# Side-chain changes in a minibinder against a *Anaerorhabdus furcosa* abasic site processing protein

Target, abasic site processing protein: MCGRYLFSDGKNPTLLKIKKYYQEKLSFDLYNQISFEEVFPSQKTVVFLMDDENKLHPTIMKWGITLNKKQVINLRDENKIASRYKPCIILASGYYEWQKSTKQKHFFTTSTGMICLAGCYNDENEFAIITEEANDDLSKIHSRVPFTLSQEDFNDYFKRDIVYSNQYKIIDKTN

Starting binder, 73 residues: NKEKEKIFKEILAELDDPEKRKKLIKFYEIYIKDGQSNIPKFKDQLKWAKNQIENGYDDFDKDYDEDDEDDEQ

The predicted pose of the binder on its target:
């Protein structure tokens, strides 16, 4: 289960700029209700939508789509359930995964220190991360990985055009 | 950490079913205990996990798909 990720690691200037924007715009109490570092299920955090001018805009949403009586944090791309919801993108410094056999925690990102994850959201501004089957290398840790996007594909993603997984860019930076 | 352990024990005590309590203990130790959340967010995480367990959505290693939907829902 992808059940924790890191938004800002304190090093990425783009993600720090977004954190600072909300710190300046929101009251102290509202700002402290939002997770800008580690993000856990049920927490409010930043996700990104595409506007009419094809520009990304940050929006605050809660991680966990209410479906029946359950709070769903991951949706399988293979089952096409995500097509019932609206597209969003998660920008992150990386995500955590626990190796199923050892329960050892791993941290995954890309060579740039930022990873772009496919997401979807409902009319209540609740979101889930879209996942896919891991390739041979990543499956040594866990059978599922988040569906990773390249920035060149953001427009196609929001138009619901075909995009291809970028999981080959995922690297283990645990140590 | 001591305040978080106290909060965990209080939320754990709200579960009457011993099997549900075991599931919350396991989730806390694997997925929550090492986190850096402030106290309000830590409470919310535990309440989220407790609610999932109470409603039978307690396989945290599994992604959601349609084949797992309960007809009773």
């Amino acid at each position: 289960m992808c059940g924790r990720y890191l938004f800002s690691d304190g090093k990425n200037p783009t993600l720090l700029k977004i954190k600072k924007y909300y710190q300046e715009k929101l009251s102290f109490d509202l700002y402290n209700q939002i997770s800008f570092e580690e993000v856990f299920p049920s927490q409010k955090t930043v996700v990104f939508l595409m506007d009419d001018e094809n520009k990304l805009h940050p929006t605050i949403m809660k991680w966990g789509i209410t479906l029946n009586k359950k709070q769903v944090i991951n949706l399988r791309d293979e089952n096409k359930i995500a097509s019932r919801y609206k597209p969003c993108i998660i920008l992150a410094s990386g995500y955590y995964e626990w190796q199923k056999s050892t329960k050892q925690k791993h941290f995954f990102t890309t060579s740039t220190g930022m990873i772009c994850l496919a997401g979807c959201y409902n009319d209540e501004n609740e979101f889930a991360i879209i996942t896919e089957e891991a390739n041979d290398d990543l499956s040594k840790i866990h059978s599922r990985v988040p569906f990773t996007l390249s920035q060149e594909d953001f427009n196609d993603y929001f138009k619901r055009d075909i995009v291809y997984s970028n999981q080959y860019k995922i690297i283990d930076k645990t140590n | 950490n001591k305040e978080k352990e106290k909060i965990f024990k209080e939320i754990l005590a709200e579960l009457d079913d011993p099997e549900k309590r075991k599931k919350l203990i396991k989730f806390y130790e694997i997925y929550i205990k090492d986190g850096q959340s402030n106290i309000p967010k830590f409470k919310d995480q535990l309440k989220w996990a407790k609610n999932q367990i109470e409603n039978g959505y307690d396989d945290f290693d599994k992604d959601y798909d349609e084949d797992d939907e309960d007809d009773e829902q």

The site spanned target strands and loops. Binder helix 2 lay against target W98, helix 3 covered target F40 to Q43 and Q71, and an acidic binder loop reached target R84 and R144. All structures and effects on binding described here came from computational prediction, not from experiment.

Each mutant was compared with the baseline, the best design up to that point. Changes came in groups, so none was tested alone.

## 1. K41S + N55W + D61Y

This mutant was predicted to weaken binding sharply, and the starting design remained the baseline. Binder K41 had lain against target Q33 and Q43 and hydrogen-bonded to the I34 backbone, a reach that serine probably could not match. Binder N55 and D61 had touched target K69 and K100. The mutant could not be placed reliably, leaving its contacts unknown.

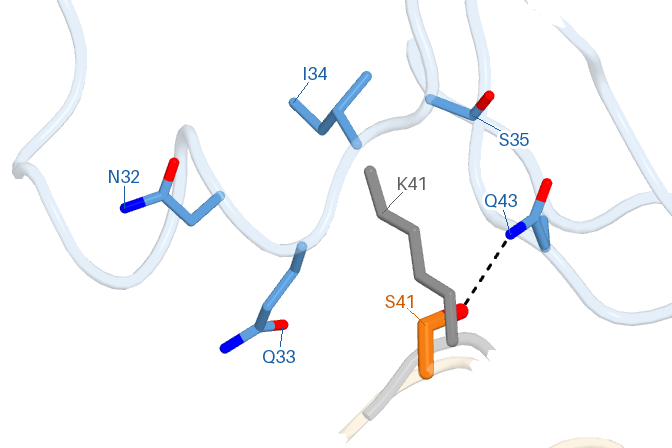
K41S near target Q33, I34 and Q43, with the old side chain gray, the new one orange and target residues blue. These views use one predicted model apiece and draw its polar contacts as dashes; only those that persist from model to model count as bonds in the text.

## 2. S37M + W48L + F60W + E66L

Predicted binding was greatly reduced, and the mutant, which had no dependable pose, was dropped. Binder W48 had covered target P41, S42, Q71 and I73, and E66 had formed a salt bridge with target R84. Leucine offered neither the broad ring nor the charge, which may explain the loss.

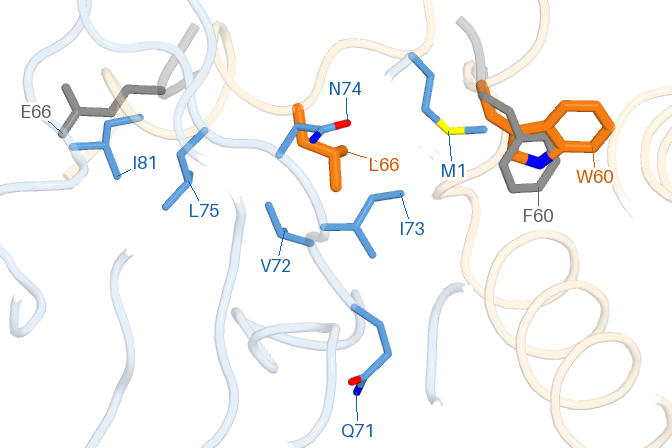
E66L and F60W overlaid on the earlier pose, with target M1, Q71 to L75 and I81.

## 3. Q52W + Y57L + E69D

These changes were predicted to diminish binding severely and were not kept. Binder Q52 had hydrogen-bonded to the target Q71 backbone, Y57 had rested on target K70, and E69 had been peripheral. With no trustworthy model of the complex, the cause remained unclear.

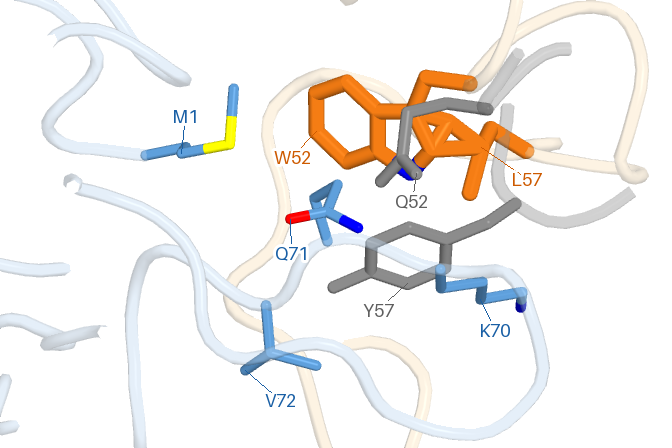
Q52W and Y57L near target K70, Q71 and V72.

## 4. I7V + Q36K + Q45S + Y57N

This mutant was predicted to strengthen binding and became the baseline. Binder Q45 had leaned on target F40, whereas S45 hydrogen-bonded to target Q43 and the P41 backbone. Binder I32 and S37 now met F40, and S37 also bonded to Q43, although binder K41 left target Q33. The small serine may have let the binder settle more closely here. Binder K36 kept the backbone bond to target E38, N57 still touched target K70, and V7 stayed outside the interface.

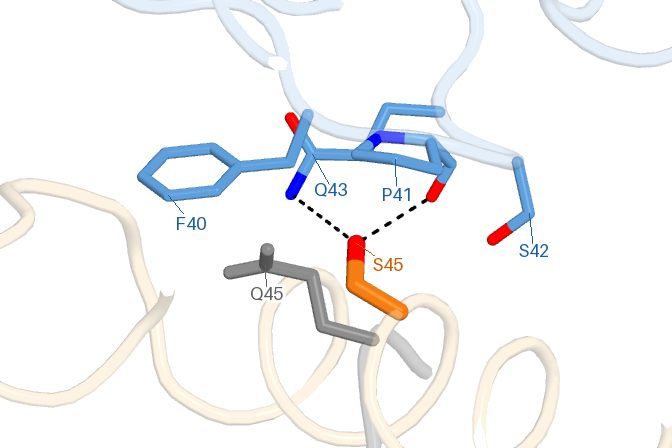
Q45S beside target F40, P41, S42 and Q43.

## 5. I30M + F60Y + D61E

Predicted binding fell steeply, so the baseline stood. Binder I30 had contacted target W98 and K103, but methionine only grazed W98. Binder Y60 and E61 no longer held target M1 and K100. The pose shifted, and binder S45, W48 and N55 lost their hydrogen bonds to the target backbone, suggesting that the disruption spread into helix 3.

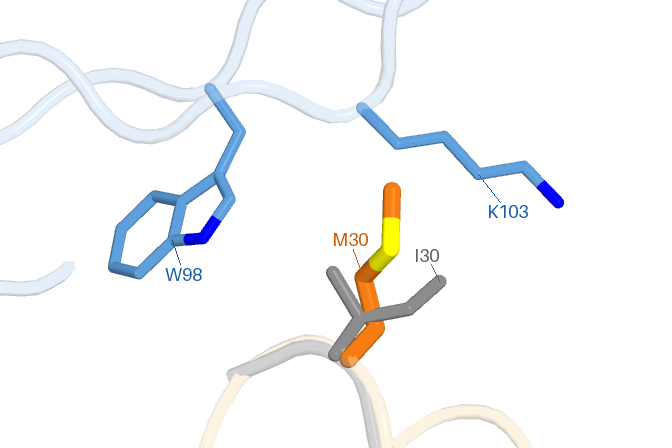
I30M near target W98 and K103.

## 6. I30F + N38F + Q52E + E69Y

The mutant was predicted to weaken binding substantially and was discarded. Binder F30 preserved the contacts with target W98 and K103, E52 bonded to the target Q71 backbone, and Y69 settled against target L67, I81 and R84. Phenylalanine could not reproduce the hydrogen bond from binder N38 to the target N32 backbone. That was a possible cost, but the contacts did not explain so large a drop.

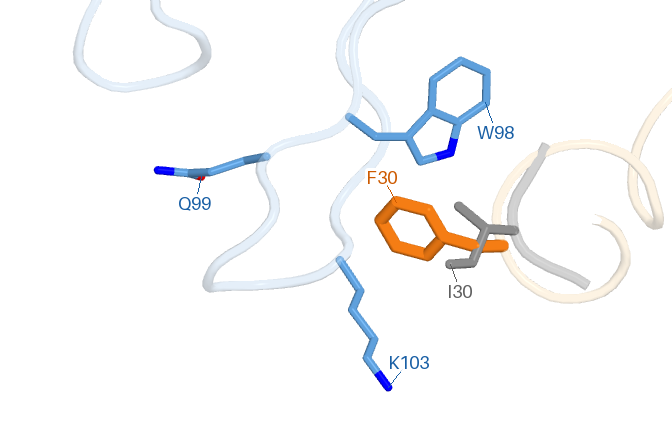
I30F beside target W98, Q99 and K103.

## 7. F60M + D61R + Y64R + E69P

Predicted binding was markedly reduced, and the baseline was retained. Binder Y64 had nestled against target L67, V72 and L75, whereas arginine found no lasting contact, probably because its charge suited that nonpolar patch poorly. Binder M60 loosened from target M1, and S45 and W48 lost bonds to the target backbone. A new salt bridge from binder R61 to target E97, and contact between binder P69 and target L67, evidently did not compensate.

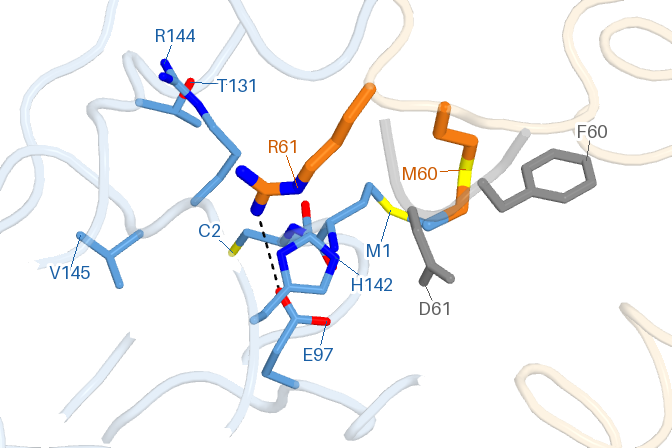
D61R and F60M near target M1, E97 and R144, with the old binder overlaid on the new pose.

## 8. Y31F + F42I + Q52E

This combination was predicted to diminish binding greatly and was set aside. Without its hydroxyl, binder residue 31 kept its backbone bond to target R4 but lay against M1 and G3 instead of W98. Binder I30 also lost target K103, so a looser hold by helix 2 may have contributed. Binder I42 still touched target F40, and E52 met target Q71.

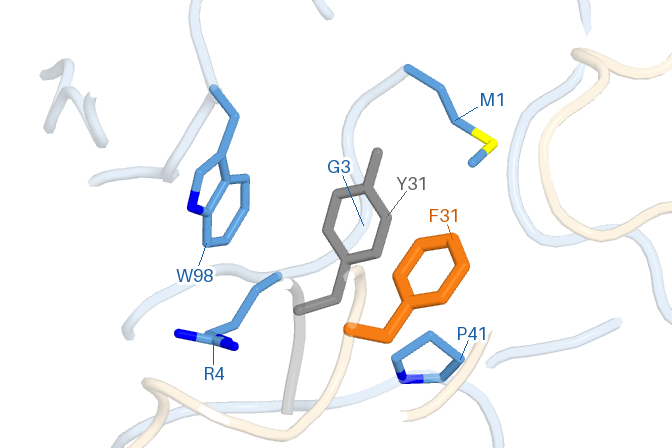
Y31F among target M1, G3, R4 and W98.

## 9. K41Q + D63M + E69L

A large reduction in binding was predicted, and the mutant was not carried forward. Binder D63 had hydrogen-bonded to target T131 and paired with R144, interactions that nonpolar methionine could not replace. Glutamine also removed the charge of binder K41, which had bonded to the target I34 backbone. Either loss could have mattered, but no reliable pose emerged.

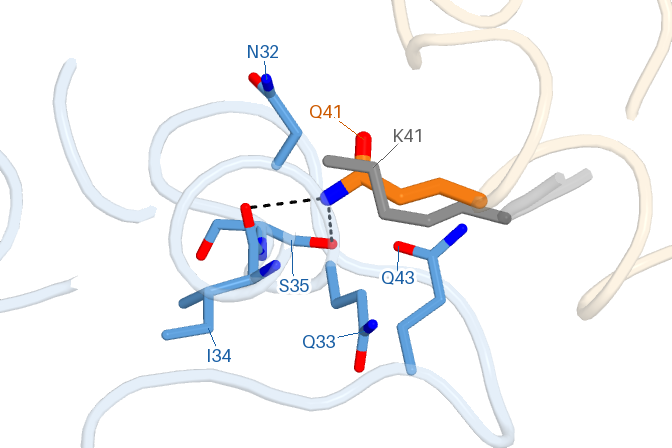
K41Q near target Q33, I34 and Q43.

## 10. S37P + D61A + Y64H + E69R

Predicted binding was much reduced, leaving the baseline in place. Proline removed the hydroxyl of binder S37, which had bonded to target Q43. Histidine offered a smaller, more polar ring than binder Y64 had presented to target L67, V72 and L75. The placement was too uncertain to confirm either explanation.

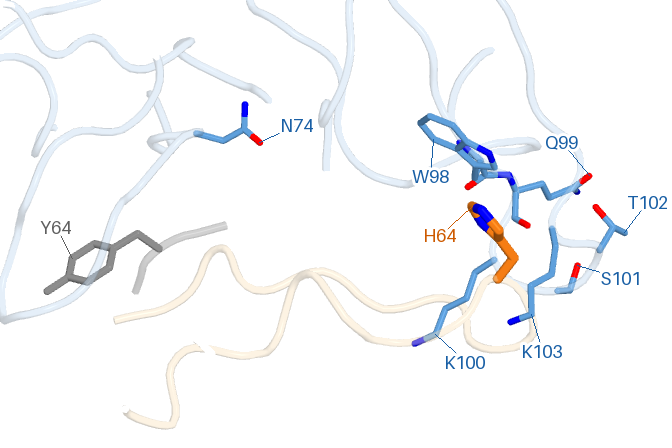
Y64H overlaid on the earlier pose, with target N74 and W98 to K103.

## 11. K36E + F60Y + D65F + E69L

These changes were predicted to weaken binding considerably and were abandoned. Binder K36E put a negative charge beside target E38, while D65F removed one beside target R76. Both plausibly worsened charge matching, although no credible pose was available to show it.

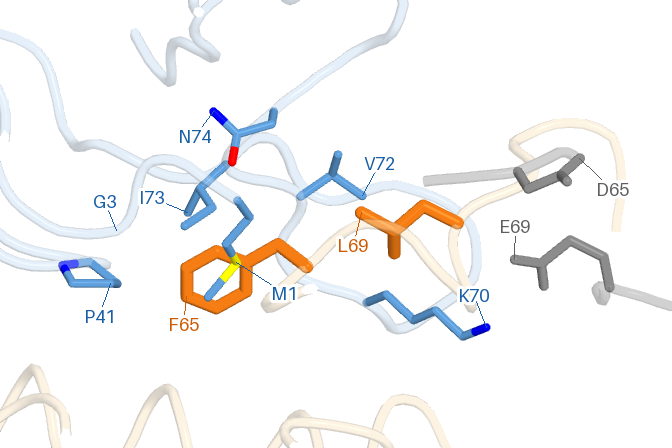
E69L and D65F overlaid on the earlier pose, with target M1, P41 and V72 to N74.

## 12. I30E + I32V + S45G + W48F

The mutant was predicted to diminish binding sharply and was rejected. Binder I30E placed a charge where isoleucine had met target W98, and I32V shortened a side chain touching target F40. S45G and W48F removed side-chain donors near target Q43 and Q71. The complex could not be modelled with confidence, so these likely costs could not be separated.

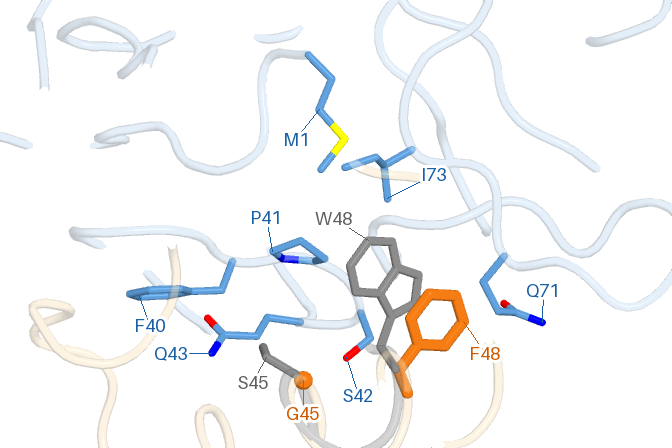
W48F and S45G overlaid on the earlier pose, with target F40 to Q43, Q71 and I73.

## 13. N57P + F60W + Y64H + E69M

Predicted binding dropped far below that of the baseline, which was kept. Binder N57 and F60 had touched target K70 and M1. Proline may have constrained the loop, and histidine may again have suited the nonpolar patch around target V72 poorly. The mutant's position on the target was unresolved.

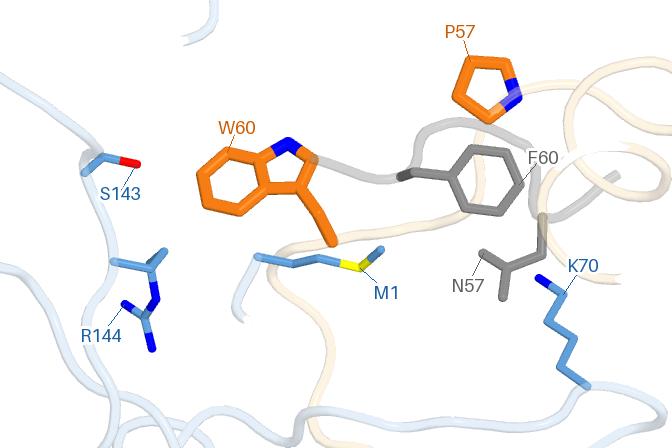
F60W and N57P overlaid on the earlier pose, with target M1, K70 and R144.

## 14. I32L + D44A + E72D

This mutant was predicted to boost binding and replaced the baseline. Binder L32 kept the nonpolar contact with target F40, while binder S37 lost it. Binder K41 gained contact with target Q33 and I34. A44 lacked the backbone bond that binder D44 had made to target S42, and binder D72 only brushed target N68. Closer seating of K41 may have helped, but the contacts did not clearly explain the gain.

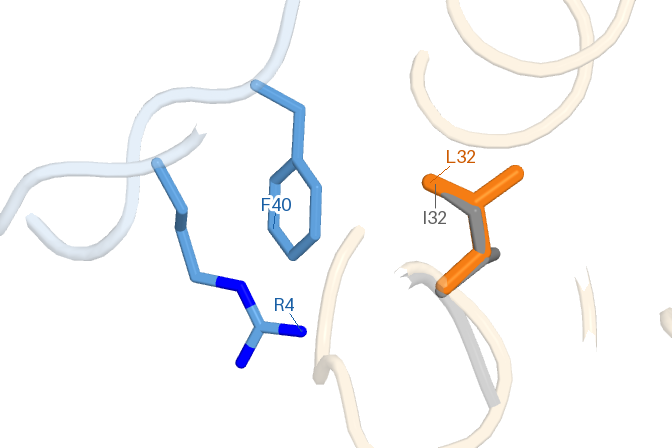
I32L beside target R4 and F40.

## 15. K41H + E66Y + D70N + D71Y

Predicted binding was severely reduced, and the new baseline stood. Histidine probably lacked the reach of binder K41 across target Q33, I34 and Q43, and tyrosine could not replace the salt bridge from binder E66 to target R84. Binder D70 and D71 had made no lasting contact. No convincing pose was obtained.

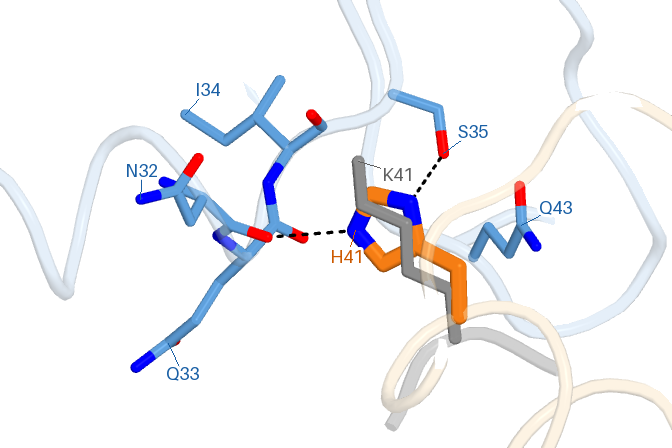
K41H near target Q33, I34 and Q43.

## 16. W48Y + F60Y + K62Q

The mutant was predicted to weaken binding greatly and was not adopted. Binder Y48 still touched target P41, Q71 and I73, but lost S42 and the hydrogen bond to the Q71 backbone. Binder I30 also lost its packing on target W98. Binder positions 60 and 62 only skimmed target M1 before and after, suggesting that the loss of tryptophan mattered more.

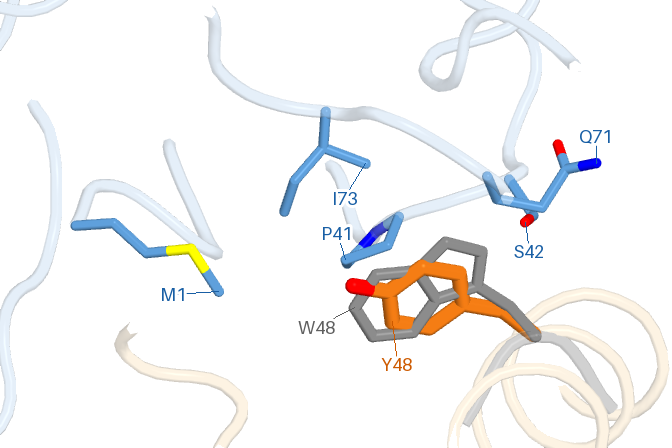
W48Y among target P41, S42, Q71 and I73.

## 17. K41L + W48I + K62M

A steep decline in binding was predicted, and the baseline was retained. The binder took a different pose, in which L41 touched only target I34, and I48 and M62 made no lasting contact. The aliphatic replacements apparently could not supply the hydrogen bonds and broad coverage of binder K41 and W48.

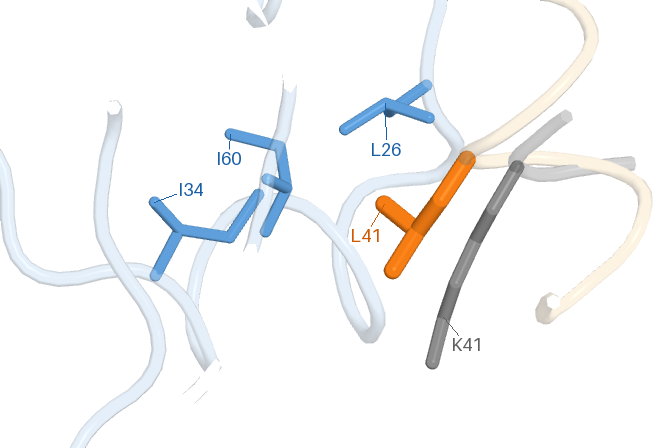
K41L near target L26, I34 and I60, with the old binder overlaid on the new pose.

## Final design

The best design was mutant 14: NKEKEKVFKEILAELDDPEKRKKLIKFYEIYLKDGKSNIPKFKASLKWAKNQIENGNDDFDKDYDEDDEDDDQ

It carried I7V + I32L + Q36K + D44A + Q45S + Y57N + E72D. Its predicted binding was greatly improved over the start, and its interface was modelled with confidence.

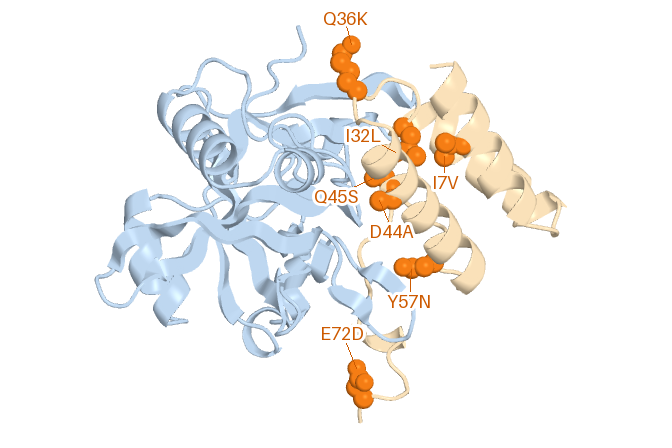
The final complex, with the target pale blue, the binder pale orange and the side chains that differ from the start as orange spheres.

## What the predictions favor

In binder helix 3, the predictions favored a long lysine at 41 for target Q33, I34 and Q43, and a small hydroxyl at 45 for target P41 and Q43. They favored tryptophan at 48, to cover target P41 and I73 while bonding to the Q71 backbone. In helix 2, binder I30 and Y31 suited target W98, and L32 suited target F40.

In the binder loops, the preferred pattern placed S37 and N38 within hydrogen-bonding reach of target Q43 and N32, and aromatic Y64 on target L67, V72 and L75. Acidic binder residues met the target's basic ones: D34 with R4 and K105, D61 with K103, D63 with R144, and E66 with R84.

The predictions argued against replacing binder K41, W48 or Y64, neutralizing those acids, or adding bulk to the acidic loop. Because changes were always combined, these preferences are inferences, best supported at positions 41 and 48, where varied replacements all accompanied large predicted losses.